User: Here are the two chains.
Target, L-threonylcarbamoyladenylate synthase from Nitrososphaerota (possibly one domain of it): MRLLKVSREAIRLAALVVRDGGLVVYPTDTVYGLGCNPLDDVAVSRAFFLKGRKDVPVPILGDSMESLERVAEFDEVAYEFCSAFWPGALSVVLPKRLPLERVTCGGPTVAVRIPASQVAIELARLSGGLLVGTSANVSGEPPAFDVLELDKRIAEGVDMILDGGRCAHRTPSTVVRIDGKSIKVLREGAVSVNAIKRRIEDLGLDLKLE
Starting minibinder, 77 residues: SYREQRESARLVRELALALKASQEERLRRHRRRFPGGGPAARELEASLLRIISRLGEAAEEAEPLEEEAEALEEAEQ

Predicted starting complex, target first:
């Protein structure tokens, strides 16, 4: 009953659930995500508890650059870099603009992404532009690429599940950190290090890969 | 089309009521498990009550939209 096939109507209802502090499982371009309002510390704490996740920050998905600029600081170089890859399977760690205490675990940075998933983008848009985008799995266990792969604890603990079929990439996003003129790959995933190098060169960006 | 609008409104109402019933069951289980409540238990209860209320509102809003779309669909014929 809490599992609904993706539709315009189901996404609209999921967004109402998110806005009122609920937890939703939804498909992305990479893995099924566990989402909630990133500005709602109670909701984020519920997500951490459900996953058995301790003091490890979770990323924020945005529907647009405008929405992500509300939570992350983009200098000119970072903005241009992100615009070249987004929408896409690349997460970028940047200085935060808001306290975001729970989602960042009190740290100075936030991981952000615009996903290449119309479902995730629309859900984020209708939820106020931003959505927690952690994987829908118990911490330390494999991610789910289909709703049939969801751990029972996750499936029973969330308020709603959007079934969008099997995820396209089946590989987690690549994670990079930009710090001034330095860029470091923290996890190579769907976007290769070589693709990042080529894009930096093609755009003539003042970024030095570590 | 008005037919598509009628069908969308009907689906929203039906899905909202089904999801609301599911959340009401979760609330009943939560209250049985934590009858005295504590701060964390009360916060979860408050969250469930808000979700239940908003889903009820969505269902209530969808009913007149379904009726209006039906009337406009008939006028088109």
């Amino acid at each position: 009953m809490r599992l609904l096939k993706v539709s315009r109507e189901a996404i609209r209802l999921a967004a109402l659930v998110v806005r009122d502090g609920g937890l939703v499982v939804y498909p992305t371009d990479t893995v099924y995500g566990l989402g909630c309002n990133p500005l709602d510390d109670v909701a984020v704490s519920r997500a951490f508890f459900l996953k058995g996740r301790k003091d490890v920050p979770v990323p924020i998905l945005g529907d647009s650059m405008e929405s992500l600029e509300r939570v992350a600081e983009f200098d000119e170089v970072a903005y241009e870099f992100c615009s070249a890859f987004w929408p896409g399977a690349l997460s970028v760690v940047l200085p935060k603009r808001l306290p975001l205490e729970r989602v960042t675990c009190g740290g100075p940075t936030v991981a952000v992404r615009i996903p290449a998933s119309q479902v995730a983008i629309e859900l984020a848009r209708l939820s106020g532009g931003l959505l927690v985008g952690t994987s829908a799995n118990v911490s330390g266990e494999p991610p789910a690429f289909d709703v049939l792969e969801l751990d029972k604890r996750i499936a029973e603990g969330v308020d709603m599940i959007l079934d969008g079929g099997r995820c396209a990439h089946r590989t987690p996003s690549t994670v990079v950190r930009i710090d001034g003129k330095s860029i470091k790959v923290l996890r190579e995933g769907a976007v290769s290090v070589n693709a990042i190098k080529r894009r930096i060169e093609d755009l003539g960006l003042d970024l030095k890969l570590e | 089309s008005y037919r598509e609008q009628r069908e969308s409104a009907r689906l929203v109402r039906e899905l909202a009521l089904a999801l609301k019933a599911s959340q009401e069951e979760r609330l009943r289980r939560h209250r049985r498990r934590f009858p005295g409540g504590g701060p964390a238990a009360r916060e979860l209860e408050a969250s469930l009550l808000r979700i239940i209320s908003r889903l009820g509102e969505a269902a209530e809003e969808a009913e007149p939209l379904e009726e209006e779309a039906e009337a406009l669909e008939e006028a088109e014929q």
Where does the binder sit?

Advisor: On a patch built mostly from the target's helical residues Glu9 to Asp20, with Val42 and Arg46 from another helix, and Met1, Arg2, Leu4 and the stretch Glu156 to Met160 alongside. The patch mixes greasy leucines with charged residues. Two binder helices cover it. Helix 1 contributes Ser8, Val12, Leu15, Leu19, Gln23 and Arg26; helix 2 contributes Glu43, Leu44, Ile51 and Arg54. Structures and effects alike are computed, not measured: each reported effect rests on how a structure prediction model scores the interface.

User: Start with helix 2. What happens with R54Y?

Advisor: In the template, the binder's Arg54 lies against the target's Leu16 and Asp20. The mutation is predicted to diminish binding, so the template stays as it is. The model doesn't place Tyr54 reliably, so its contacts are unknown. A likely reason is charge: tyrosine is neutral and can't offer acidic Asp20 the positive partner that arginine does.

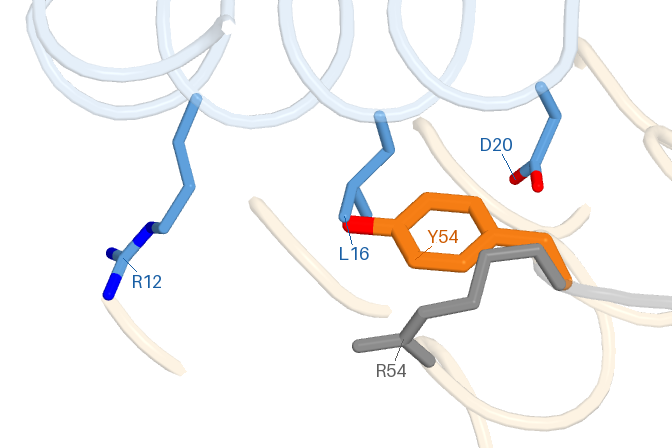
Close-up of R54Y, with the variant laid onto the earlier design's pose: old side chain gray, new one orange, and the target's Arg12, Leu16 and Asp20 blue. Here and below, any dashes link polar atoms that lie close in one sampled model; the description keeps to bonds found in a majority of the models.

User: And S8M, on helix 1?

Advisor: The binder's Ser8 hydrogen-bonds to the target's Glu9. With methionine there, the variant is predicted to bind worse, and the template is kept. No dependable position emerges for Met8. Its side chain is greasy and a poor hydrogen-bonding partner for a charged glutamate, which probably counts against it.

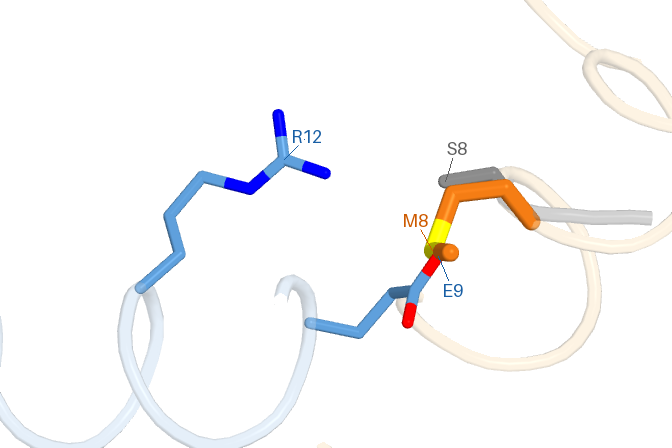
Close-up of S8M, with the variant laid onto the earlier design's pose, near the target's Glu9 and Arg12.

User: What if R54Y is paired with a second mutation, as A18V/R54Y?

Advisor: Ala18, on helix 1, has no steady contact with the target, while Arg54 still touches Leu16 and Asp20. The double variant is predicted to bind worse than the template, which carries on unchanged. Neither new side chain is placed with confidence. R54Y alone is also predicted to hurt, so loss of the positive charge near Asp20 may contribute again; what A18V does by itself can't be told.

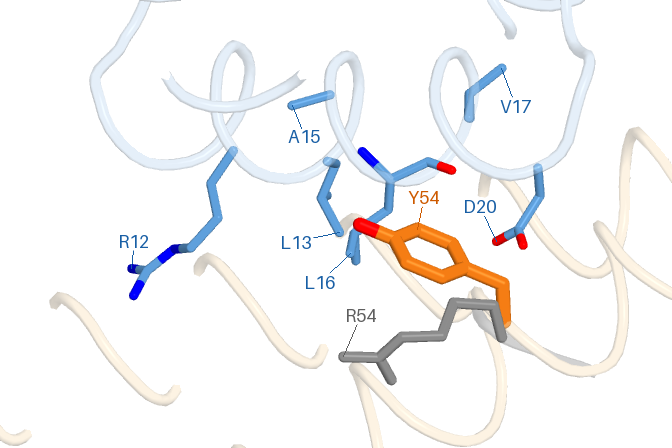
Close-up of R54Y from the double variant, laid onto the earlier design's pose, with the target's Arg12, Leu13, Ala15, Leu16, Val17 and Asp20.

User: Arg26 looks busy. What does R26H do?

Advisor: Busy it is: the binder's Arg26 forms a salt bridge with the target's Asp159, hydrogen-bonds to the backbone of Gly157 and rests on Arg2, though its charge is uncomfortably close to Arg2 and Arg46. Swapping it for histidine leaves predicted binding about the same, and the template remains. His26 isn't positioned reliably, so the contacts don't explain the tie. Perhaps a smaller polar ring gives up some attraction to Asp159 but also some repulsion from the two arginines.

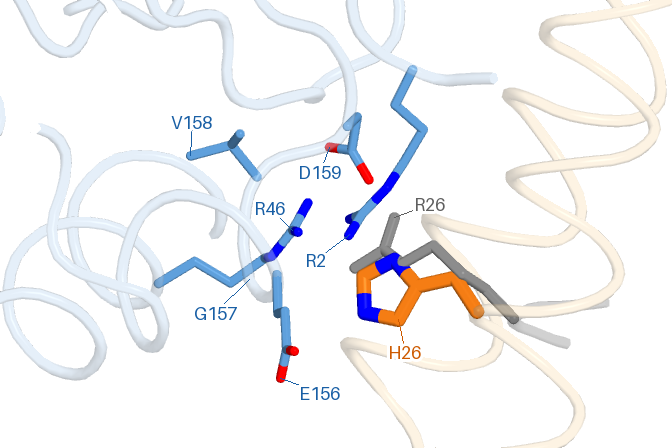
Close-up of R26H, with the target's Arg2, Arg46, Glu156, Gly157, Val158 and Asp159.

User: Then R26G, at the same position?

Advisor: The same contacts are at stake, to Asp159, Gly157 and Arg2. This time the variant is predicted to bind worse, and Arg26 stays in the template. The model gives no trustworthy pose around Gly26. Glycine has no side chain to reach the target, whereas histidine at least keeps a polar one, which may be why the two differ.

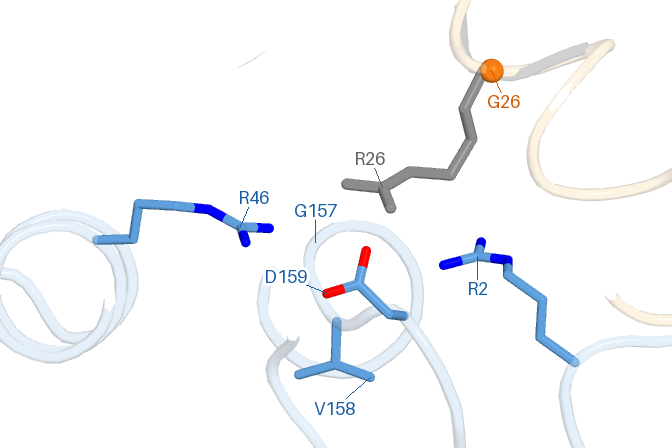
Close-up of R26G, with the variant laid onto the earlier design's pose, near the target's Arg2, Arg46, Gly157, Val158 and Asp159.

User: Next, R50Q on helix 2.

Advisor: The binder's Arg50 only brushes the target's Asp20 in this template. Even so, the mutation is predicted to diminish binding, and it isn't carried forward. Where Gln50 ends up is uncertain. Glutamine is polar but uncharged, so a loss of attraction to Asp20 is a reasonable guess.

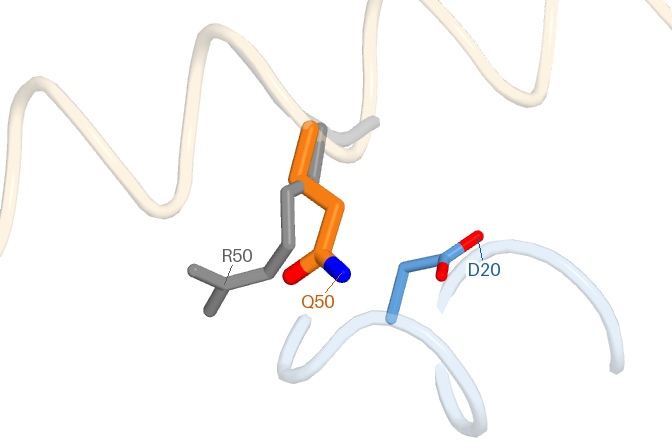
Close-up of R50Q, with the variant laid onto the earlier design's pose, beside the target's Asp20.

User: What about L15K, in the middle of helix 1?

Advisor: Leu15 nestles against two target leucines, Leu4 and Leu13. Lysine in its place is predicted to make binding worse, so the template keeps its leucine. Lys15 has no settled position in the model. The likely trouble is a charged side chain where the neighbours are greasy.

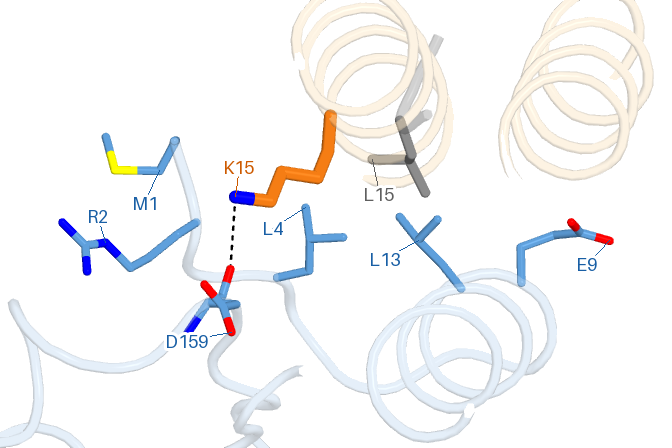
Close-up of L15K, with the target's Met1, Arg2, Leu4, Glu9, Leu13 and Asp159.

User: And L44H, on helix 2?

Advisor: The binder's Leu44 leans on the target's Arg46. Here the mutation is predicted to boost binding by a large margin, and the variant becomes the new template. His44 still rests on Arg46. Elsewhere, the binder's Ser47 now hydrogen-bonds to the backbone of Gly21, and Arg50 to the backbone of Asp20. A polar ring plausibly suits a charged arginine better than a greasy chain does, though that alone hardly accounts for so large an effect.

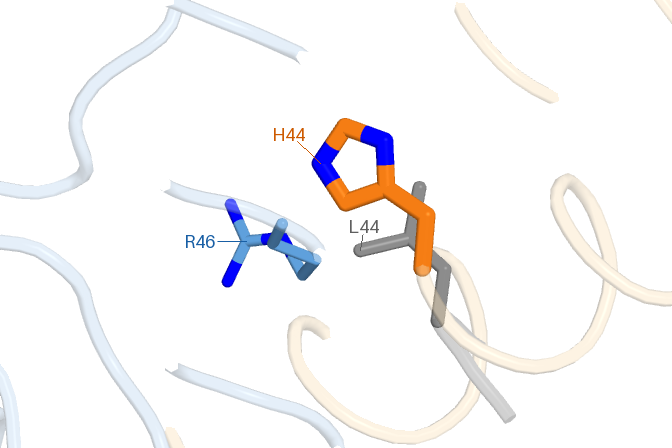
Close-up of L44H, with the target's Arg46.

User: With His44 in place, what does V12T do?

Advisor: Val12, on helix 1, sits against the target's Glu9. The threonine variant is predicted to bind better, so it takes over as the template, now carrying Thr12 and His44. Oddly, Thr12 makes only light contact with Glu9 and Leu13, so the contacts don't explain the gain. Threonine is about valine's size but more polar, which may be easier to accommodate beside a glutamate.

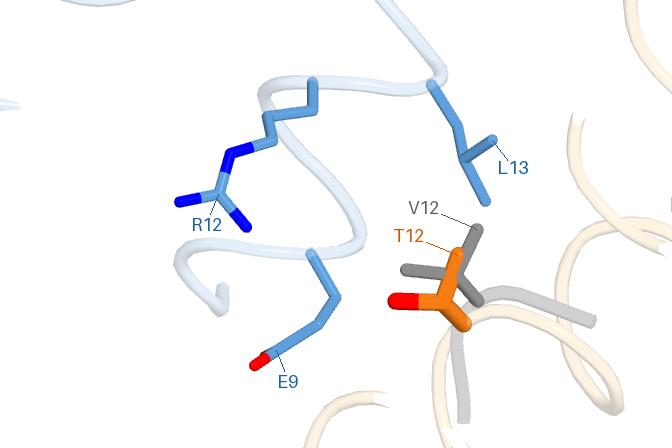
Close-up of V12T, with the target's Glu9, Arg12 and Leu13.

User: Now S22D, further along helix 1.

Advisor: Ser22 just grazes the target's Arg2. Aspartate there leaves predicted binding about level, so the template doesn't change. That is striking, because Asp22 gains a salt bridge with Arg2, a hydrogen bond to the backbone of Met1, and packing against both. Other contacts disappear, however: Arg26's hydrogen bond to the backbone of Glu156, Glu43's packing on Val42 and His44's hydrogen bond to Arg46. These losses may offset the new attraction.

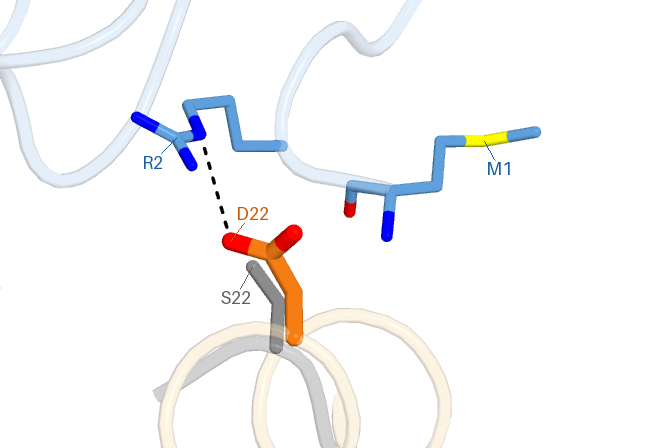
Close-up of S22D, with the target's Met1 and Arg2.

User: Back to position 44, with a companion: H44R/E60R?

Advisor: The template's His44 packs against the target's Arg46 and hydrogen-bonds to it; Glu60, also on helix 2, has no steady target contact. Together the two mutations are predicted to boost binding, and the variant becomes the template. Arg44 stays against Arg46 despite their like charges, and forms a salt bridge with the target's Asp159. Arg60 still touches nothing steadily. The new salt bridge is a plausible contributor, but the mutations weren't separated, so neither can be given the credit.

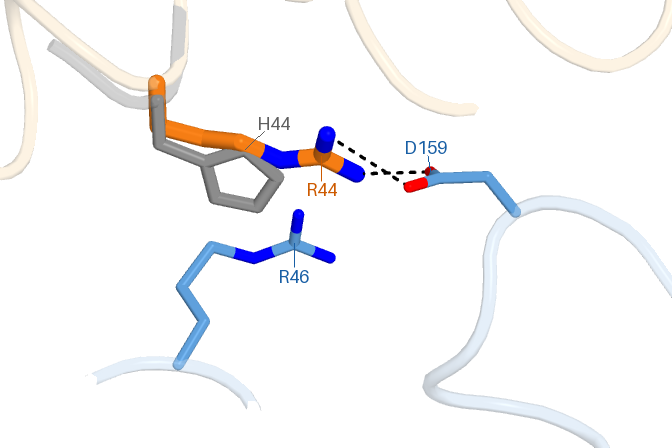
Close-up of H44R from the double variant, with the target's Arg46 and Asp159.

User: What about A71P, near the end of the binder?

Advisor: Ala71 is on helix 2, without steady contact with the target. The proline variant is predicted to bind worse, and Ala71 is retained. Pro71 makes no steady contact either, so the interface at this position offers no explanation. Proline fits poorly within a helix, and a disturbed helix 2 is one possible cause.

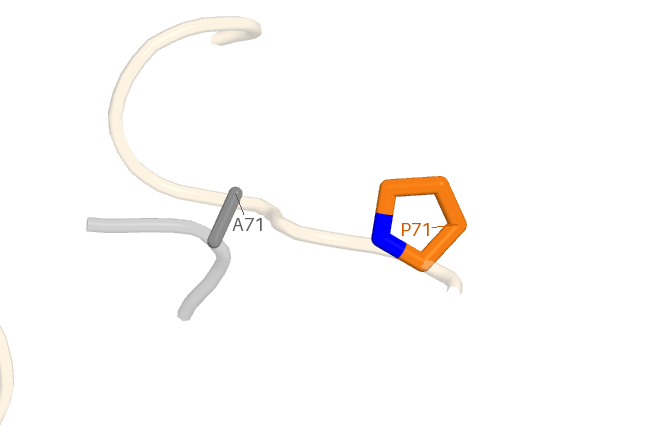
Close-up of A71P, with the old binder laid onto the new pose; no target residue is close enough to be drawn.

User: Then L15V/Q23E on helix 1?

Advisor: In the current template, Leu15 packs against the target's Leu4, and Gln23 hydrogen-bonds to the backbone of Asp159. The double variant is predicted to bind far worse, so neither mutation is kept. Both new side chains lack a reliable placement. Valine is shorter than leucine, and Glu23 brings a negative charge towards acidic Asp159; either could hurt, but this variant can't say which does.

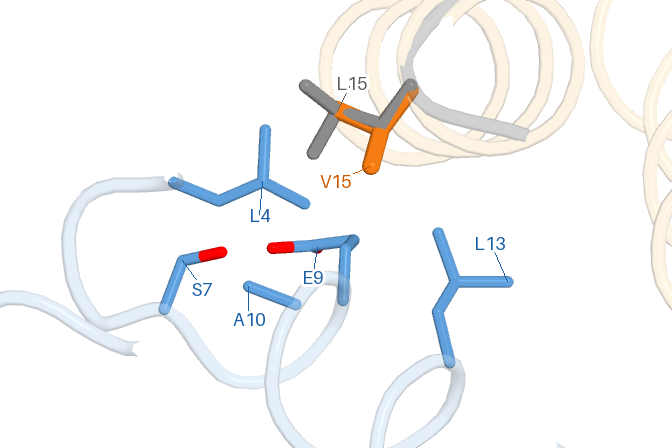
Close-up of L15V from the double variant, laid onto the earlier design's pose, with the target's Leu4, Ser7, Glu9, Ala10 and Leu13.

User: Would A58I fill space on helix 2?

Advisor: Ala58 lightly touches the target's Leu13 and Leu16. Isoleucine is predicted to diminish binding severely, and the template keeps alanine. Ile58 does pack more fully on both leucines, but the binder's Ala16 loses its own contact with Leu13. The extra bulk may crowd the helices at this point.

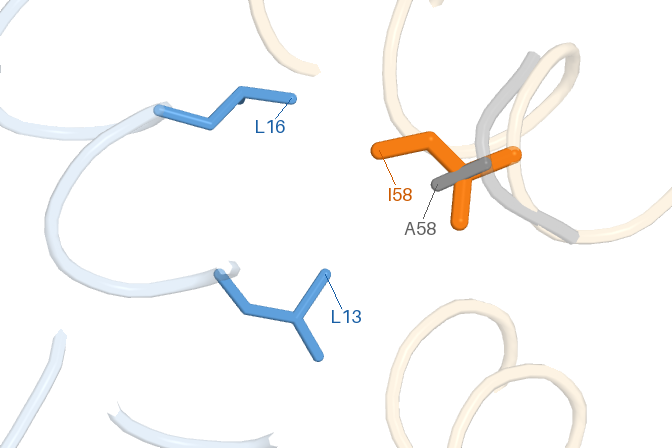
Close-up of A58I, with the target's Leu13 and Leu16.

User: Does S22D behave differently now that the template has Arg44 and Arg60?

Advisor: Ser22 now packs against the target's Arg2. Again the mutation makes little predicted difference, and serine stays. Asp22 packs on Met1 and Arg2, and the binder's Leu15 picks up contact with Ala10, but no salt bridge to Arg2 appears this time. The modest change in contacts fits a near tie.

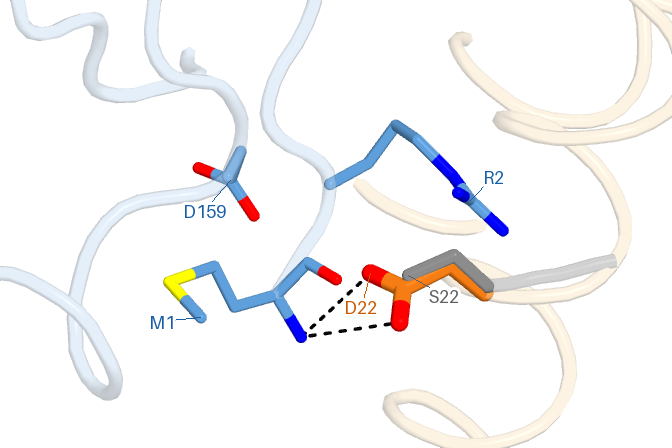
Close-up of S22D in the later template, with the target's Met1, Arg2 and Asp159.

User: And S8H, back at the start of helix 1?

Advisor: Ser8 still hydrogen-bonds to the target's Glu9. Histidine is predicted to bind worse, so the template stands. Yet His8 keeps that hydrogen bond and adds packing on Arg8 and Glu9 of the target. The listed contacts don't explain the loss; histidine's greater size may carry a cost they don't show.

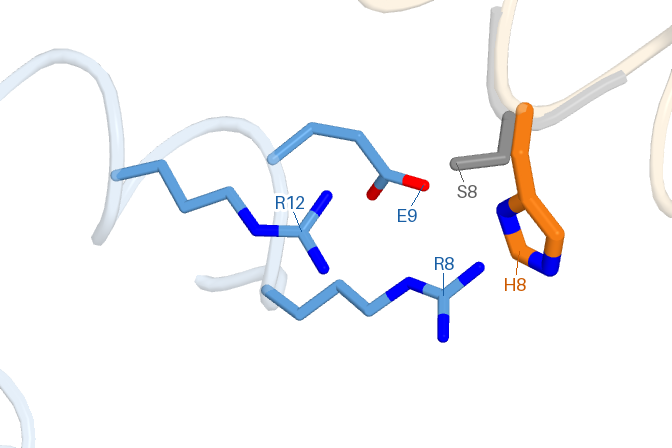
Close-up of S8H, with the target's Arg8, Glu9 and Arg12.

User: So which design comes out best, and what does it teach?

Advisor: The best is the template with Thr12, Arg44 and Arg60, predicted to bind far better than the starting design.
Final design: SYREQRESARLTRELALALKASQEERLRRHRRRFPGGGPAAREREASLLRIISRLGEAAREAEPLEEEAEALEEAEQ

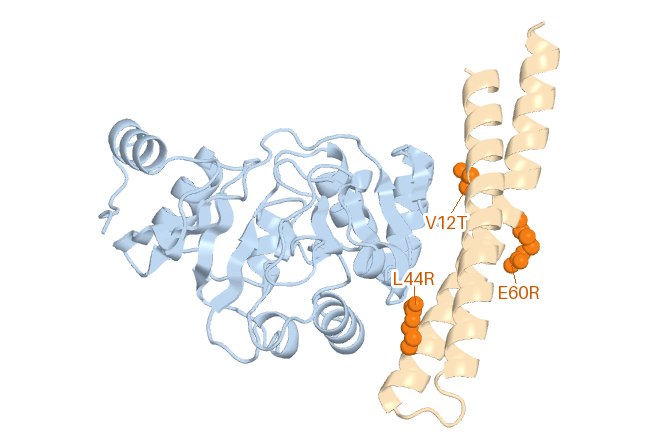
The whole final complex, with the target pale blue, the binder pale orange, and the side chains that differ from the start shown as orange spheres.

User: What does this target want from a binder?

Advisor: The predictions favor a greasy core ringed by well-placed charges. On helix 1, keep leucine at 15 against the target's Leu4: lysine is predicted to hurt, and valine fares badly too, though only alongside Q23E. Leu19, against Arg2 and Met160, and Ile51 on helix 2, against Val17 and Asp20, look like further greasy anchors, but neither is tested.

Around Asp20, positive side chains are favored: Arg50 and Arg54 both form salt bridges with it in the final model, and their neutral replacements are predicted to bind worse. Near Asp159, Arg26 does well; histidine is predicted to match it, but glycine isn't. At 44, beside Arg46, polar histidine clearly beats leucine. Arginine there looks better still, with the doubt that it arrives together with E60R.

Small side chains matter too. Serine at 8 is preferred over both methionine and histidine, threonine at 12 over valine, and alanine at 58 over bulky isoleucine. Position 22 tolerates serine or aspartate equally. Avoid proline at 71, and be wary of adding negative charge near Asp159, although Q23E isn't tested alone. Above all, more contacts don't guarantee better predicted binding: A58I and S8H both add packing and are still predicted to lose.